How does a helical protein grip a surface that mixes exposed hydrocarbon with charged groups? It has to cover the greasy parts while offering partners to the polar groups it takes out of water. That was the problem posed by our target, a pyrin domain-containing protein from Durocryptodira.

The target sequence: MSRKTPTDVLLQGLEDLAEQDFKKFIHKLPEFVFDDKPSIPWSKLEKADRIDAARLLKEHYGQESAVAVAIKIFSTLNLNNSAVKLEQEKETGKKIQSDSDS

The starting design, a 91-residue minibinder: NQLEQLERQIRIIFDILYGLFLLAKEQGSERLVQRVDELAERLHRAKIIRVRAERQNPREQQRAIREVRRQIRIVMREARRVRRALLRLIQ

A model of the two together, with the target as the first chain:
Amino acid sequence: MSRKTPTDVLLQGLEDLAEQDFKKFIHKLPEFVFDDKPSIPWSKLEKADRIDAARLLKEHYGQESAVAVAIKIFSTLNLNNSAVKLEQEKETGKKIQSDSDS
Amino acid sequence: NQLEQLERQIRIIFDILYGLFLLAKEQGSERLVQRVDELAERLHRAKIIRVRAERQNPREQQRAIREVRRQIRIVMREARRVRRALLRLIQ
């Protein structure tokens, strides 16, 4: 117990985004390639909040892969601090105390 | 190289399709919204082919490049039709 699921990690990463950056993330999702999976269409994403987006990513890509997808999209958008933070949280598998962040 | 060129073209076309998506939503046209979603899905499938081509031998790679170019032409032709339809709704 006390272990954060990959979905919890993903949701925290999305919630940490400024609204403008979250909208950019949503915009980029349908073009993102992962194996041969079909895209998530814009019509499904356009009203999604951060909770919806985390759920859609988990359902579409799988719990573990959804975090990896988010990290790659953050990097594509030059949200490098967000990508590094998300990768660190993925590797610990735990809720990170904020004393390691500045 | 040809794969990098295709990557840039695909990125630009996704941006064009997104603009059409927003316009179709603004006009309240569910038909055109769905049409743009279908074009984005087609372009996404072409992007899968392009990404796989990075690991293919030269012969297979050239086949993939030709197929991706064919899909791009289809998507752009249909995107122009969507744009024309949207312009009529706006007028």

Every structure and outcome here was predicted by a model, and none was checked by experiment.

The binder laid its first two helices against the target, facing a patch that included Trp42, Val33 and the acidic Glu31, Asp36 and Glu46. Each step edited the current lead, initially the starting design, and was compared with it.

## Step 1: His44

Changing histidine 44 to phenylalanine made the binder's predicted binding far worse. From the second helix, His44 had rested against the target's Glu31, Pro38 and Ser39, whereas the variant had no reliable placement. Phenylalanine keeps a ring but cannot hydrogen bond through it, which may have mattered in such polar surroundings.

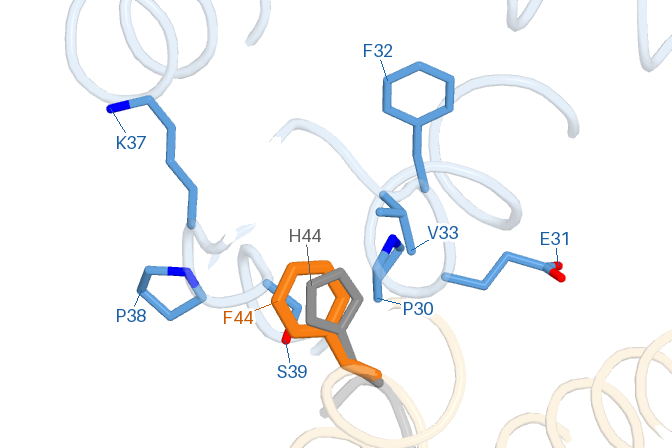
Histidine 44 to phenylalanine, overlaid on the earlier pose near the target's Glu31, Pro38 and Ser39, with the old side chain gray, the new one orange and target residues blue. These views use one predicted model apiece and draw its polar contacts as dashes; a bond that most other predictions lack is treated as absent in the text.

## Step 2: Phe21

Phenylalanine 21 to glutamate yielded a much looser binder in the model. Phe21, on the first helix, had covered the target's Trp42, Ser43 and Glu46; with glutamate, no convincing complex emerged. The edit probably both uncovered the tryptophan and brought a negative charge up to Glu46.

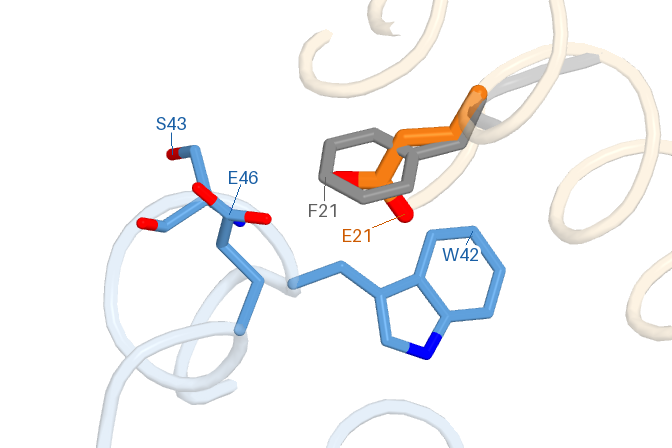
Phenylalanine 21 to glutamate, overlaid on the earlier pose beside the target's Trp42, Ser43 and Glu46.

## Step 3: Asp37

In the aspartate 37 to serine variant, the computed hold on the target was far weaker. This second-helix aspartate had touched the target's Pro41 and hydrogen bonded to Ser43. With serine, the binder's position became uncertain, perhaps because a short, neutral hydroxyl could not stand in for the carboxylate.

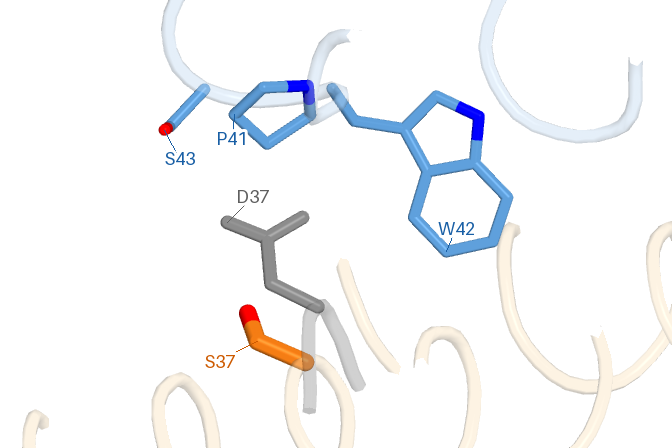
Aspartate 37 to serine, with the target's Pro41, Trp42 and Ser43.

## Step 4: Gly19 and Val36

With glycine 19 to alanine and valine 36 to isoleucine, the binder was expected to bind more tightly, and this became the current lead. On the second helix, Val36 had only grazed the target's Trp42, while the longer isoleucine packed against it. The binder's Glu41 also gained contact with the target's Pro38 and hydrogen bonds to Ser39. Position 19 had no lasting target contact either way, though alanine may have steadied the first helix. The edits came together, so neither could take the credit.

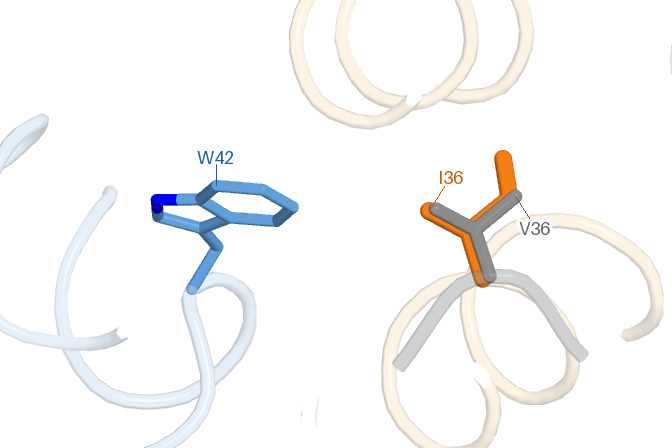
Valine 36 to isoleucine, beside the target's Trp42.

## Step 5: Gln27

In the glutamine 27 to asparagine variant, the predicted association was about as strong as in the current lead. Neither amide, on the first helix, made steady contact with the target, so shortening it presumably had little to disturb. We kept Gln27.

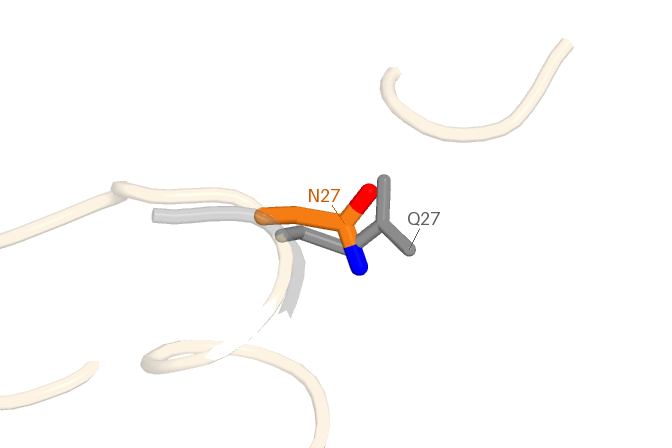
Glutamine 27 to asparagine, with no target residue near enough to draw.

## Step 6: Phe14 and Lys47

With phenylalanine 14 to leucine and lysine 47 to arginine in place, the binder was predicted to fall far short of the current lead. Phe14, on the first helix, had lain against the target's Glu31 and Trp42. Lys47, on the second, had touched Val33 and hydrogen bonded to the Glu31 backbone. The variant found no dependable pose. The lost aromatic face, the bulkier charged group, or both could have been responsible.

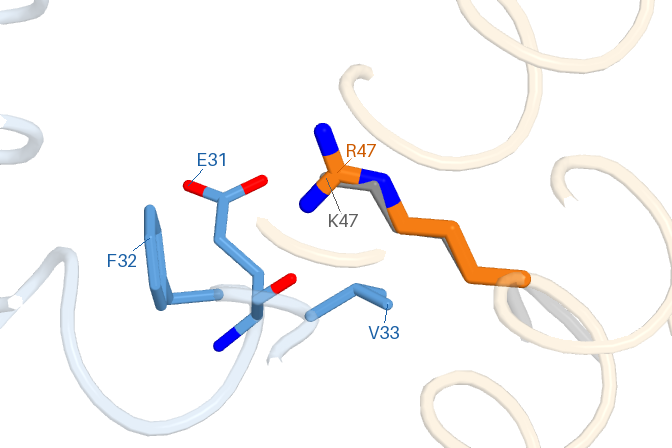
Lysine 47 to arginine, overlaid on the earlier pose near the target's Glu31, Phe32 and Val33.

## Step 7: Arg11

Arginine 11 to histidine made no real difference to predicted binding. The first-helix arginine had just brushed the target's Glu31. Histidine hydrogen bonded to it, and the binder's Phe14 gained contact with the target's Pro30. The added contacts brought no evident benefit, and the current lead stood.

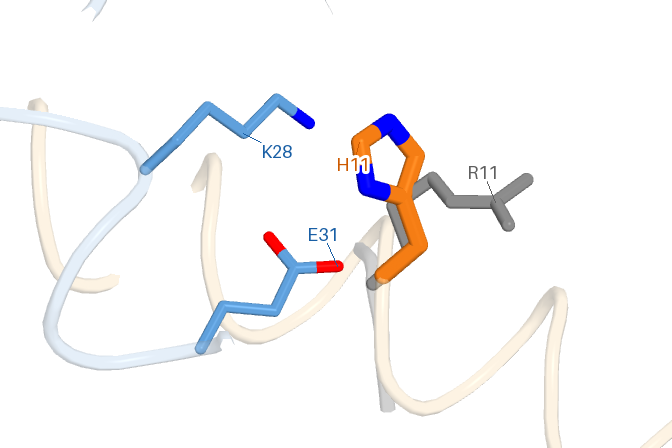
Arginine 11 to histidine, with the target's Lys28 and Glu31.

## Step 8: Ile36

Isoleucine 36 to leucine yielded a binder modelled as roughly equivalent to the current lead. Isoleucine had packed against the target's Trp42, while leucine, which branches farther from the backbone, made no steady contact. We kept Ile36, but the result suggested that this packing alone had not explained the gain in step 4.

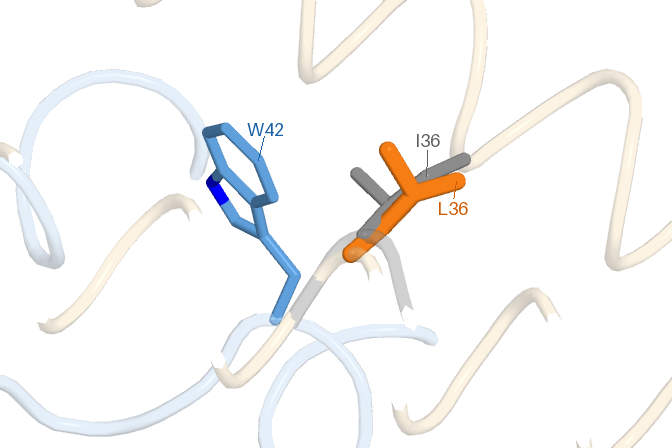
Isoleucine 36 to leucine, beside the target's Trp42.

## Step 9: Phe21 and Ile48

In the variant combining phenylalanine 21 to glutamate with isoleucine 48 to lysine, the predicted hold was much weaker. Phe21 had covered the target's Trp42, Ser43 and Glu46, and Ile48, on the second helix, had met its Val33 and Asp36. The model could not place the variant with confidence. Since glutamate 21 alone had done the same in step 2, we learned little about the lysine.

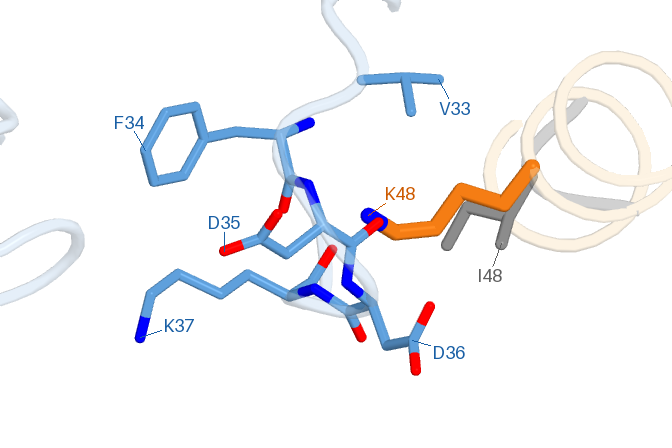
Isoleucine 48 to lysine, overlaid on the earlier pose along the target's loop from Val33 to Lys37.

## Step 10: Asp15

With aspartate 15 to methionine, the binder was expected to bind less tightly. This first-helix aspartate had made glancing contact with the target's His27. Methionine found no steady partner, and the binder's Glu41 lost its packing against the target's Pro38. A polar group may have suited this edge better, though such small contact changes did not fully explain the result.

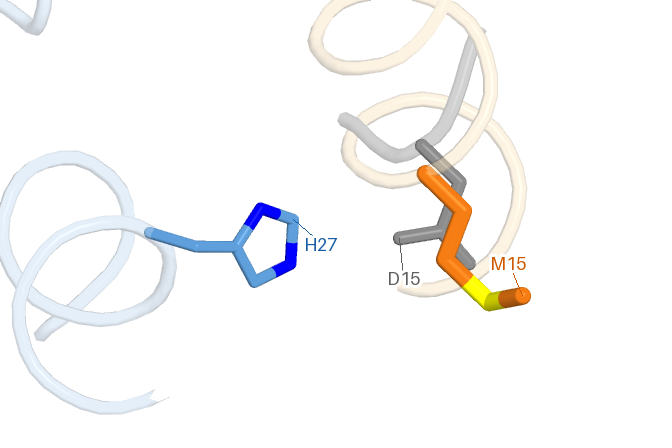
Aspartate 15 to methionine, near the target's His27.

## Step 11: Phe21

In the phenylalanine 21 to tyrosine variant, the computed association was weaker than in the current lead. The ring still met the target's Trp42 and Ser43, and a hydrogen bond replaced the packing against Glu46. However, the binder's Asp37 lost its hydrogen bond to the Ser43 backbone. Accommodating the hydroxyl may have shifted the fit, although the penalty was milder than with glutamate.

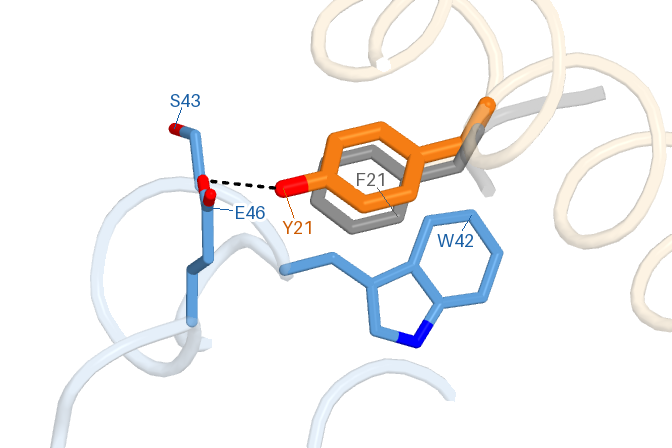
Phenylalanine 21 to tyrosine, with the target's Trp42, Ser43 and Glu46.

## Step 12: Arg11

With arginine 11 to serine in place, the binder was predicted to outbind the current lead, and so replaced it. Arginine had skimmed the target's Glu31, and serine only skimmed Lys28 and Glu31, so the contacts did not explain the gain. Given that histidine had changed little, a small side chain may simply have fitted this rim more easily.

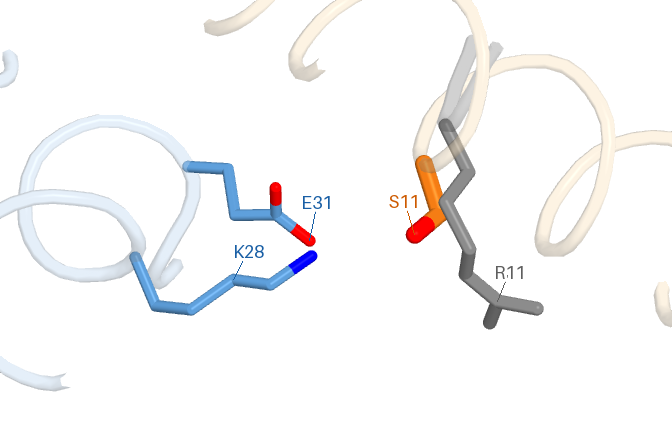
Arginine 11 to serine, with the target's Lys28 and Glu31.

## Step 13: Ile48

Isoleucine 48 to valine left predicted binding about the same. The shorter side chain kept contact with the target's Val33 but no longer reached Asp36, while the binder's Asp37 gained a hydrogen bond to the backbone of the target's Trp42. Either branched hydrocarbon seemed adequate, and Ile48 stayed.

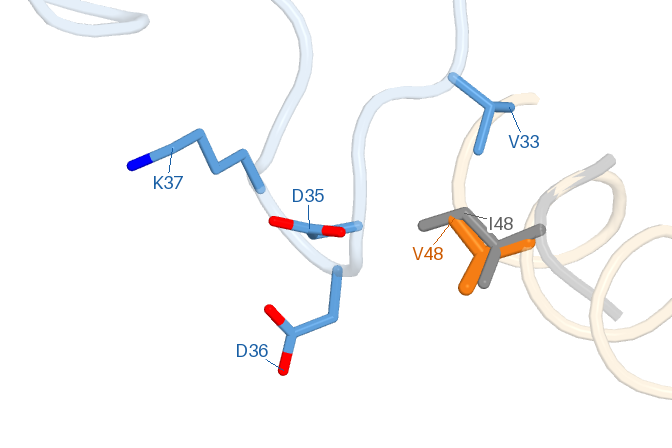
Isoleucine 48 to valine, near the target's Val33 and Asp36.

## Step 14: Lys25

Lysine 25 to phenylalanine yielded a tighter binder in the model, and it became the current lead. The first-helix lysine had packed against the target's Glu46 and formed a salt bridge with it. Phenylalanine gave up that bridge and lay against both Glu46 and Lys47 of the target. Charged side chains have hydrocarbon stems, and covering them may have been worth more than an exposed ion pair. The binder's Asp37 also gained the hydrogen bond to the Trp42 backbone, though that had brought no improvement in step 13.

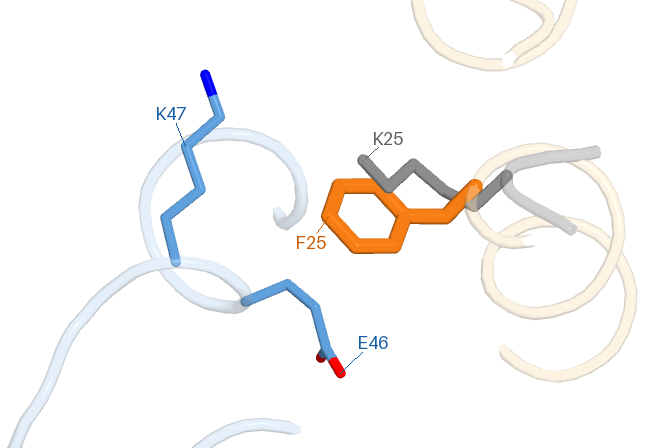
Lysine 25 to phenylalanine, with the target's Glu46 and Lys47.

## Step 15: Phe21

In the phenylalanine 21 to glutamate variant of this lead, the predicted hold was far weaker. This time a pose remained, with glutamate touching the target's Trp42 but no longer Ser43 or Glu46. The binder's Tyr18 lost its hydrogen bond to Glu46, Ile36 its packing on Trp42, and Asp37 its bond to the Trp42 backbone. The ring had apparently been supporting its neighbors' contacts too.

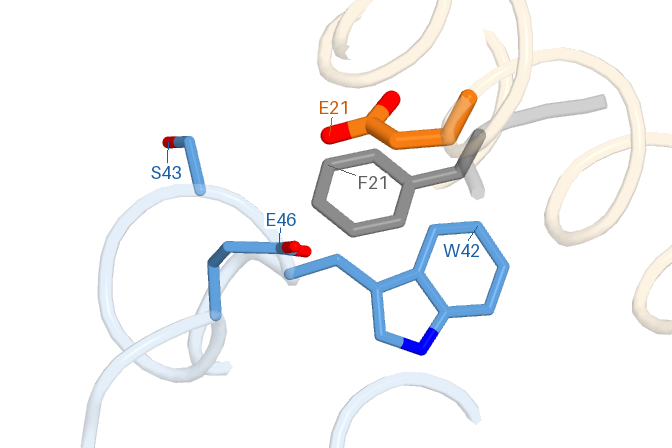
Phenylalanine 21 to glutamate, with the target's Trp42, Ser43 and Glu46.

## Step 16: Ser11 and Phe14

With serine 11 to tyrosine and phenylalanine 14 to valine, the binder was expected to bind much less tightly. Ser11 had lightly touched the target's Lys28 and Glu31, and Phe14 had packed against Glu31 and Trp42; the variant had no credible placement. Crowding at 11, a gap at 14, or both could have been the cause.

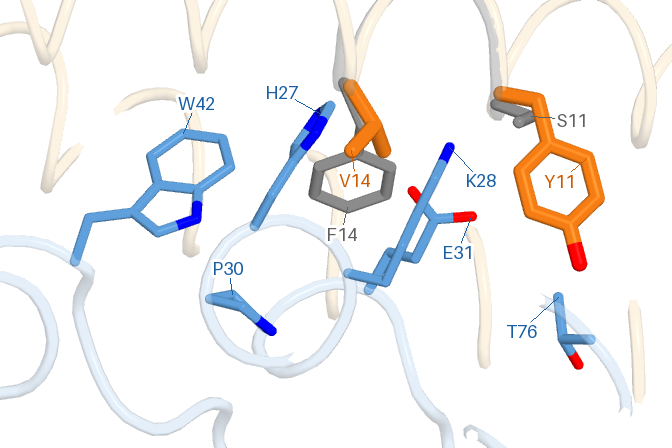
Serine 11 to tyrosine and phenylalanine 14 to valine, overlaid on the earlier pose near the target's Lys28, Glu31 and Trp42.

## What the predictions favored

The best design came from step 14 and carried Ser11, Ala19, Phe25 and Ile36. It was predicted to bind far better than the start, with a confidently modelled interface.

Its sequence: NQLEQLERQISIIFDILYALFLLAFEQGSERLVQRIDELAERLHRAKIIRVRAERQNPREQQRAIREVRRQIRIVMREARRVRRALLRLIQ

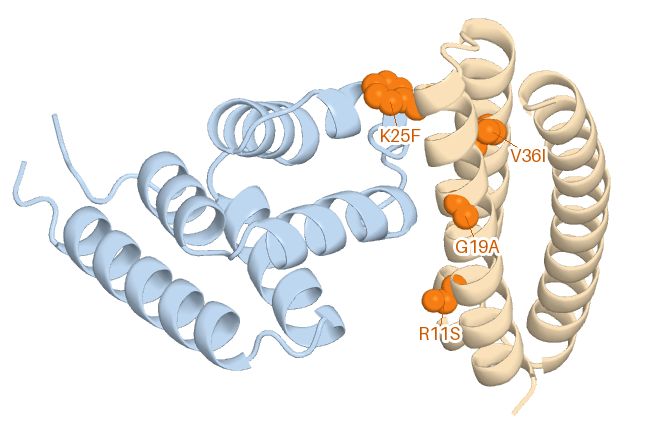
The final complex, with the target pale blue, the binder pale orange and side chains that differ from the start as orange spheres.

The predictions favored a hydrophobic cover for the target's Trp42, supplied by the binder's Phe14, Leu17, Tyr18, Phe21, Ile36 and Ala40, and extended by Phe25 over the target's Glu46 and Lys47. The binder's Ile48 and Val51 covered the target's Val33, with valine also tolerated at 48.

Alongside that cover, they favored precisely placed polar groups. The binder's Asp37 hydrogen bonded to the target's Trp42 and Ser43, Glu41 to Ser39, and His44 to the backbone of Pro30 and Lys37. Asp15 paired with the target's His27 and Lys28, Lys47 with Glu31, and Arg52 with Asp36, though several of these binder residues were never varied alone. At position 11, a small serine did best.

The edits to avoid, by these predictions, were glutamate or even tyrosine at 21, phenylalanine at 44, serine at 37 and methionine at 15. Shrinking Phe14 also looked risky, although it was only ever tried alongside another edit.